Client: My target is a DUF6950 domain-containing protein from Methylobacterium: MRSPPPDTAVLLVDHLRAGSRTPFAWGTCDCALWAADWVKARCGIDPAGGLRGRYRTAIGAGRHIRRLGGFVAQVRGLMASAGFAETREPAIGDVAVVDTPVGPALAIRTRTGWAAKAERGVICAPFPVLAAWSLA

My starting binder is a nanobody of 117 residues: QVQLQESGGGLVQPGGSLRLSCAASGSSISKYTMGWYRQAPGKQRELVAAIRTNGRTGYADSVKGRFTISRDNAKNTVYLQMNSLKPEDTAVYYCTATDIRENKQYWGQGTQVTVSS

Backbone model:
Amino acid sequence: MRSPPPDTAVLLVDHLRAGSRTPFAWGTCDCALWAADWVKARCGIDPAGGLRGRYRTAIGAGRHIRRLGGFVAQVRGLMASAGFAETREPAIGDVAVVDTPVGPALAIRTRTGWAAKAERGVICAPFPVLAAWSLA
Amino acid sequence: QVQLQESGGGLVQPGGSLRLSCAASGSSISKYTMGWYRQAPGKQRELVAAIRTNGRTGYADSVKGRFTISRDNAKNTVYLQMNSLKPEDTAVYYCTATDIRENKQYWGQGTQVTVSS
Repeated sequence: MRSPPPDTAVLLVDHLRAGSRTPFAWGTCDCALWAADWVKARCGIDPAGGLRGRYRTAIGAGRHIRRLGGFVAQVRGLMASAGFAETREPAIGDVAVVDTPVGPALAIRTRTGWAAKAERGVICAPFPVLAAWSLA
Repeated sequence: QVQLQESGGGLVQPGGSLRLSCAASGSSISKYTMGWYRQAPGKQRELVAAIRTNGRTGYADSVKGRFTISRDNAKNTVYLQMNSLKPEDTAVYYCTATDIRENKQYWGQGTQVTVSS
């Protein structure tokens, strides 16, 4: 189990609150980009920089987010290219692709589970992890 | 446009060490995320280590504590120090430079590392 950097939990609470108040919008704050914003804020490096504003609908997102295996593979490529290594031992504040009832999402590790952007707010549960990355 | 040339690969016994170097030309490495990928026969290529533009590093679980990536911007070179080598580390190692703002990644030609008794 790896310890998070100092202040991660405090910053994460703020990000969760912002996500709860921000409407879901494809291409700006969605099931991938909300967590990508967290990566950018924590690390100063945006793994999703080429995707922001490039789609505005679910159909447009489909070119970038496909079936479950397609989404995982796409996120793997983006995270590796941005210099983030996969881990089997994610710490609070790390990110993962998780399997939610409404499809895969990029989520942020909380103390008790994984937080993902949903149409109404942020959902948090112990979702199954498909792949995870260390932000250290 | 950056060109990358790896060196330092070779044959080493288990438990030994190797230091890979990646010399860059054509552009400064300071603006790129620099990384080392490896590919063993029959396996998918995987990110082993990266050093991001802010200087922070990331490592695959299988190499943490054994491998260290570093960069020397003055020499335009990135290094991978590999200690406590295992047969599972046998692969071709590729240096990469990534401009994530432009979604462009540049690759070296690779250097073979073989860990065998």

How does it sit on the target?

Consultant: It has no reliably predicted placement. All structures and outcomes here come from computational prediction of the interface, not from measurement. Residues are numbered sequentially along each chain, not by an antibody scheme.

Client: Is the T98S variant, changed in the binder's CDR3 loop, expected to keep, gain or lose binding?

Consultant: It is expected to lose binding. Serine keeps the hydroxyl and drops a methyl group, but neither design docks convincingly, so contacts cannot explain the loss. The start remains the running best.

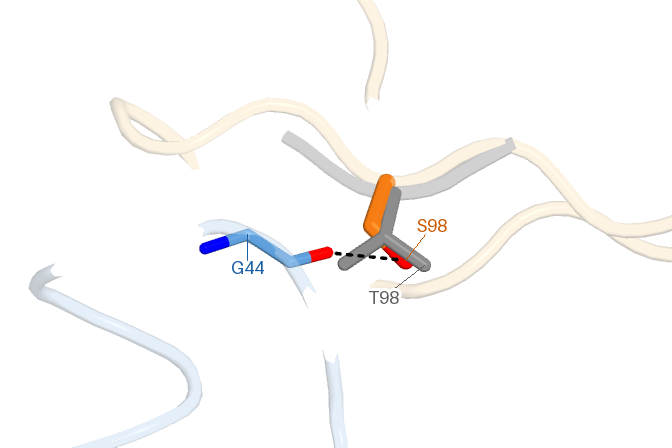
T98S near target G44, with the old binder laid onto the new pose, the old side chain gray, the new one orange and the target blue. These views use one predicted model apiece and draw its polar contacts as dashes; the description keeps to bonds found in a majority of the models.

Client: How does a variant with T53S, N54S and T57I in CDR2, plus I100L in CDR3, fare against the running best?

Consultant: It is predicted to fare worse, so all four are dropped. Its placement stays uncertain, and this step cannot single out any one replacement.

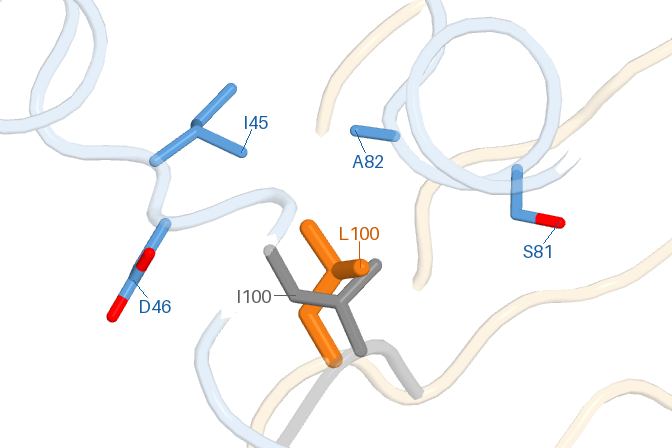
I100L with target I45, D46, S81 and A82.

Client: Is the T98L variant predicted to bind more strongly?

Consultant: No, it is predicted to bind more weakly. A larger, nonpolar side chain also fails to settle the binder, leaving no trustworthy contacts to interpret. T98 stays.

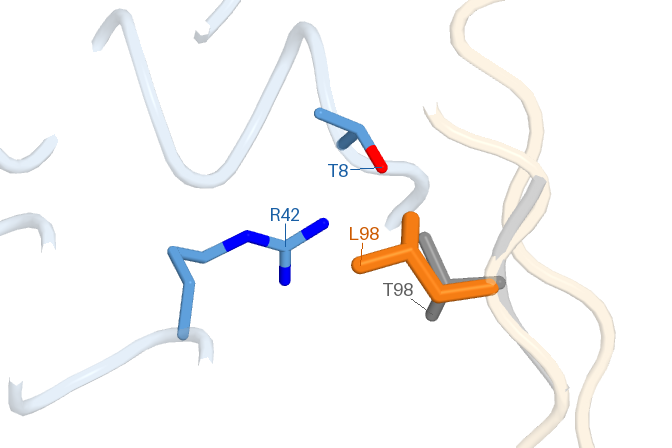
T98L with target T8 and R42, the old binder laid onto the new pose.

Client: Is binding preserved with G58S, in CDR2?

Consultant: Preserved and improved, in the prediction. The binder now takes a definite position, with its S58 hydrogen-bonding to the backbone of target A85. Serine adds a hydroxyl and is less flexible than glycine, and either could help hold it there. This becomes the running best.

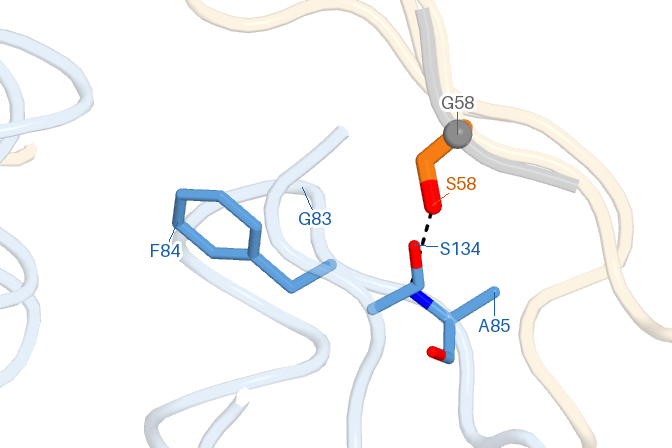
G58S with target G83, F84, A85 and S134.

Client: Should I expect S58F to keep, gain or lose binding?

Consultant: Expect a large loss. The binder no longer docks convincingly, so the bond to target A85 cannot be counted on. Phenylalanine has no hydroxyl, and its ring may be too bulky so near the target's backbone.

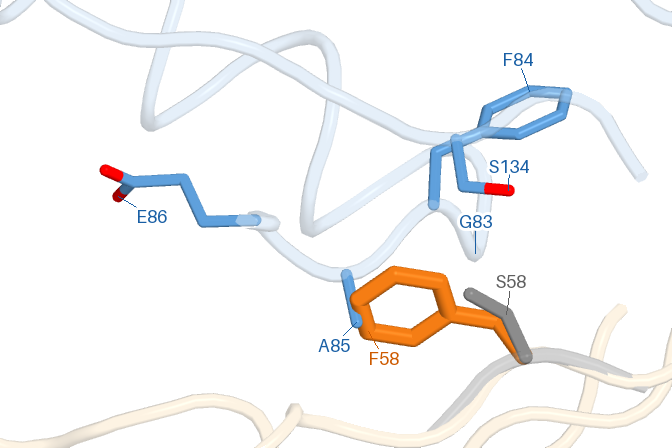
S58F laid onto the earlier pose, with target G83, F84, A85, E86 and S134.

Client: How does S58L compare with the running best?

Consultant: Its predicted binding is far worse. Where serine bonds to target A85, leucine leaves the placement unresolved, suggesting that the difficulty extends beyond aromatic rings.

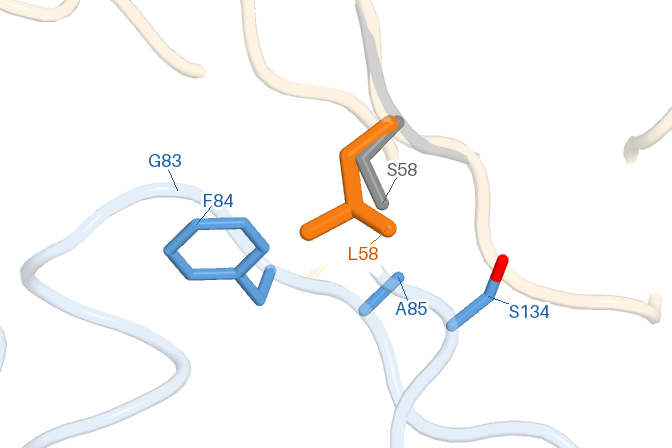
S58L laid onto the earlier pose, with target G83, F84, A85 and S134.

Client: Is S58W predicted to strengthen binding?

Consultant: No, it is predicted to weaken it greatly, and again no clear pose emerges. All three bulky replacements fit the inference that the spot beside target A85 suits a small, polar residue. S58 stays.

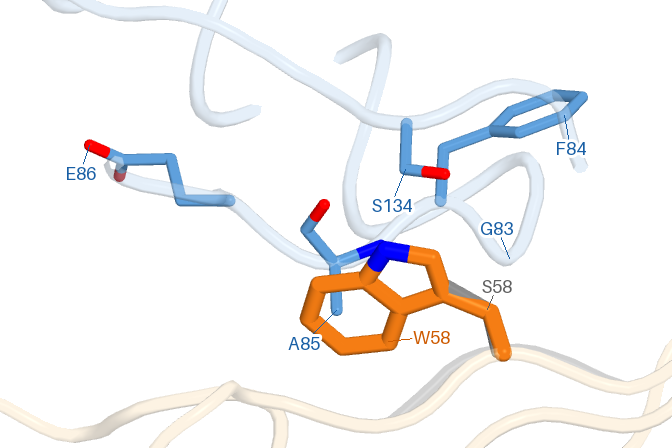
S58W laid onto the earlier pose, with target G83, F84, A85, E86 and S134.

Client: Is binding preserved with R52S, also in CDR2?

Consultant: No, modelled binding is sharply reduced. Binder R52 lies against target I45, G83 and F84 and hydrogen-bonds to the G83 backbone. Serine probably cannot reach across that patch, and the binder loses its defined position. R52 is kept.

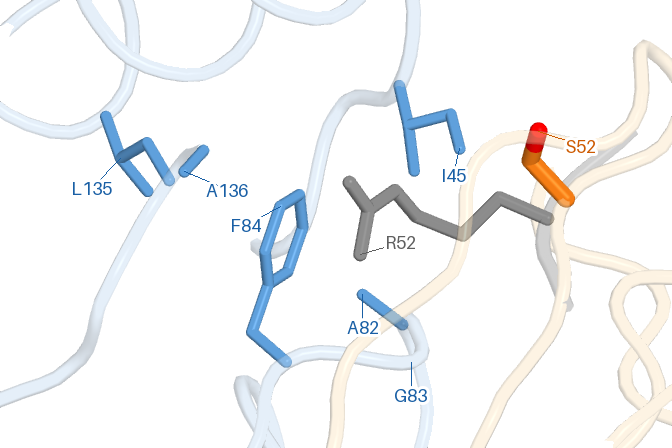
R52S laid onto the earlier pose, with target I45, A82, G83, F84, L135 and A136.

Client: Is T57P, in the same loop, expected to keep, gain or lose binding?

Consultant: It is expected to gain, and it joins the running best. Binder T57 makes no consistent contact, and proline only grazes target A136, so contacts explain little. Proline may instead stiffen the loop beside binder S58.

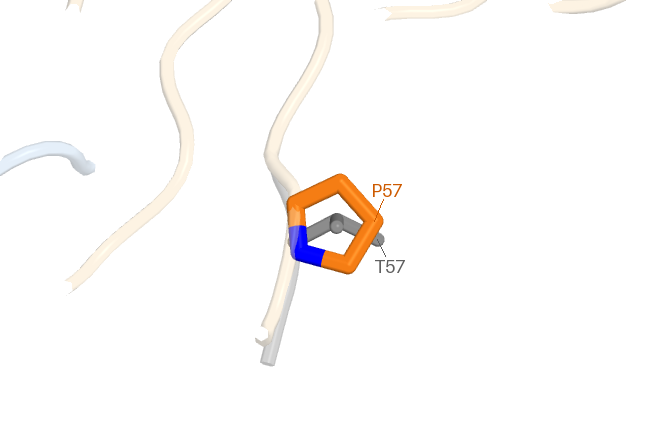
T57P, with no target residue close enough to be drawn.

Client: How does I100L fare as a single replacement?

Consultant: It fares better in the prediction and is carried forward. Binder I100 rests against target I45 and A82. Leucine keeps only the A82 contact, while binder R52 gains one with that same alanine, so the different branching may let neighbours fit better. This replacement was part of the earlier losing group, which shows that a group's result need not apply to each member.

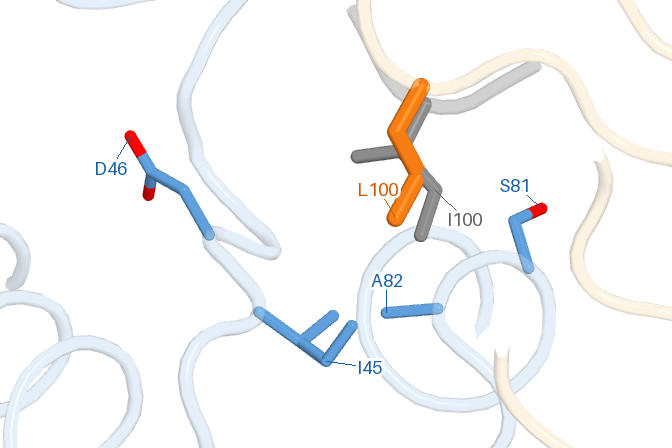
I100L with target I45, D46, S81 and A82.

Client: Is the R52T variant predicted to bind more strongly?

Consultant: No, the prediction is far weaker binding. Binder R52 now touches target I45, A82, G83 and F84 and hydrogen-bonds to the backbones of G83 and A136. Threonine, like serine, leaves no dependable pose, presumably lacking arginine's length and multiple hydrogen-bond donors. R52 stays.

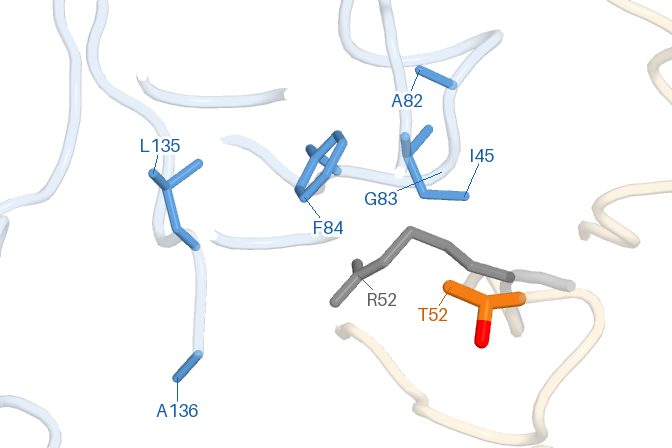
R52T laid onto the earlier pose, with target I45, A82, G83, F84, L135 and A136.

Client: Is binding preserved when P57T and S58G in CDR2 come with T98L and Q105L in CDR3?

Consultant: No, predicted binding falls steeply, and the placement becomes uncertain. This step undoes two earlier gains, removing the serine that meets target F84 and A85. It also changes binder T98, which rests on target S81, and Q105, which skims that residue. The blame cannot be apportioned, and the running best stands.

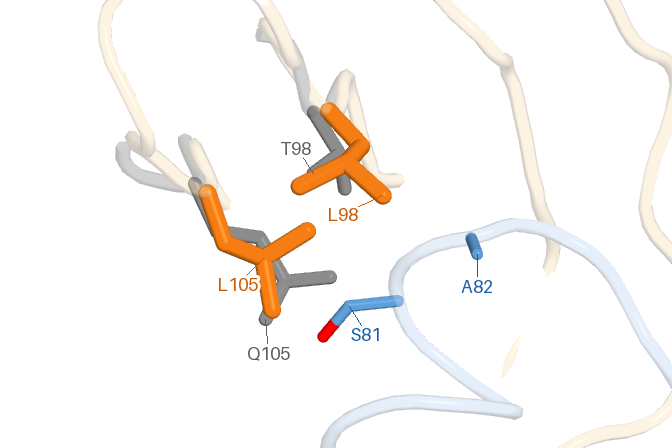
T98L and Q105L laid onto the earlier pose, with target S81 and A82.

Client: Should K31L in CDR1, with T53V, N54T and Y59L in CDR2, keep, gain or lose binding?

Consultant: The set is predicted to gain binding, and all four enter the running best. Binder V53 sits against target I45, which T53 only brushes. Binder T54 also meets I45, giving up N54's hydrogen bond to the backbone of target C43. Before and after, binder position 31 has no stable contact and position 59 just grazes target A85. Meanwhile, binder S58 loses its packing against target F84. Better nonpolar cover of target I45 is a plausible cause of the gain, but no replacement is isolated.

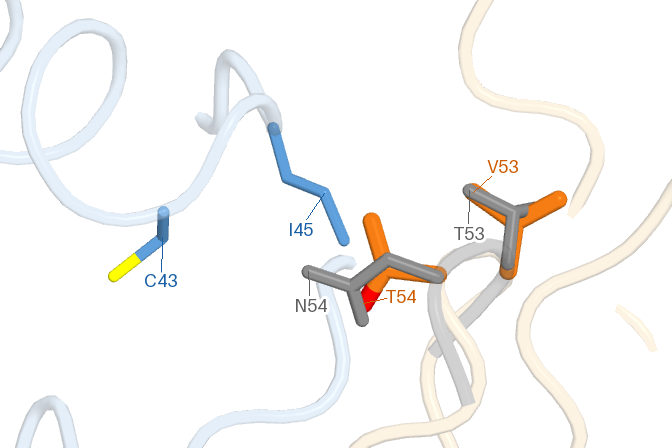
N54T and T53V with target C43 and I45.

Client: How does T98L alone fare against this running best?

Consultant: Far worse, by prediction. Binder T98 nestles against target S81 and hydrogen-bonds to its backbone, whereas the leucine variant has no settled position. Added bulk, the missing hydroxyl or both could be responsible. T98 is retained.

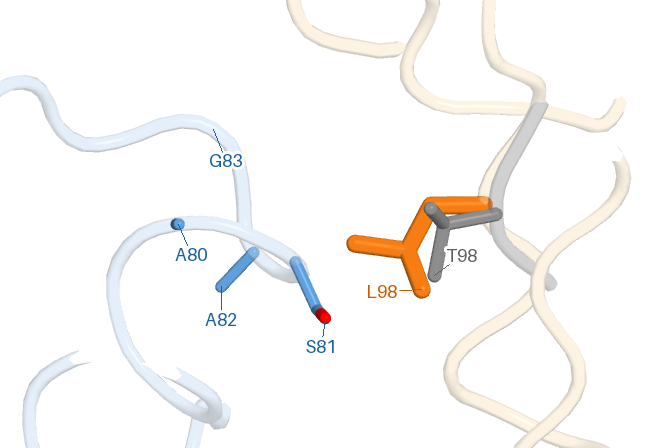
T98L laid onto the earlier pose, with target A80, S81, A82 and G83.

Client: Is T54I, in CDR2, predicted to bind more strongly?

Consultant: No, it is predicted to bind much more weakly. Isoleucine keeps threonine's contact with target I45 and adds target G44, but binder V53 loses its hold on I45. The larger side chain may displace its neighbour, though the contacts hardly explain so large a drop. T54 stays.

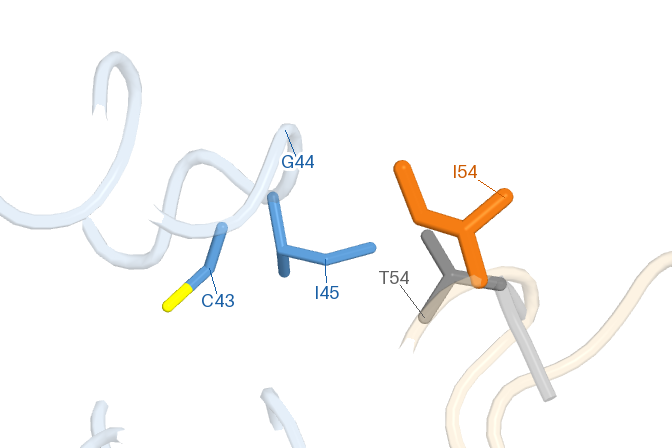
T54I with target C43, G44 and I45.

Client: Which design is best overall?

Consultant: The one carrying K31L, T53V, N54T, T57P, G58S, Y59L and I100L: QVQLQESGGGLVQPGGSLRLSCAASGSSISLYTMGWYRQAPGKQRELVAAIRVTGRPSLADSVKGRFTISRDNAKNTVYLQMNSLKPEDTAVYYCTATDLRENKQYWGQGTQVTVSS

Its predicted binding is far better than the start's, with moderate confidence in the modelled interface.

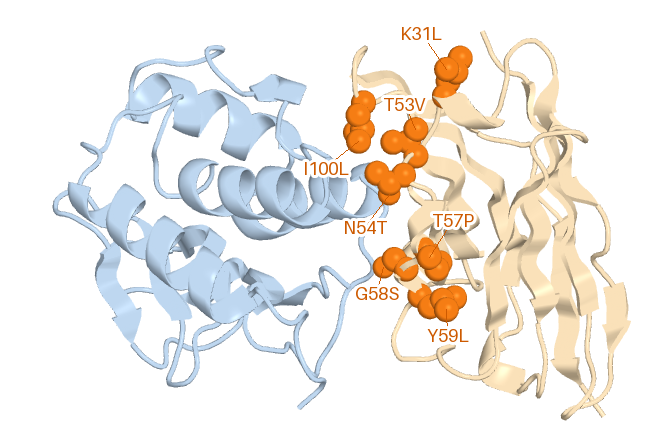
The whole final complex, with the target pale blue, the binder pale orange and side chains that differ from the start as orange spheres.

Client: What does this target want from a binder?

Consultant: The predictions favor hydrogen bonds to the target's backbone, combined with close packing around its I45 and its stretch from A80 to A85. On the binder, that means a long arginine at 52 reaching target G83 and A136, a small serine at 58 for target A85, and threonine at 98 for target S81. They also favor proline at 57, leucine at 100 against target A82 and, on evidence from a group of replacements, compact V53 and T54 over target I45.

Other binder contacts are present but untested. Y37 and L47 meet target A80, L47 also meets target A85, A50 rests on target G83, and D61 hydrogen-bonds to target T87 and the backbone of target R88.

The predictions argue against shortening binder R52, putting glycine or bulky residues at 58, swapping T98 for serine or leucine, and placing isoleucine at 54.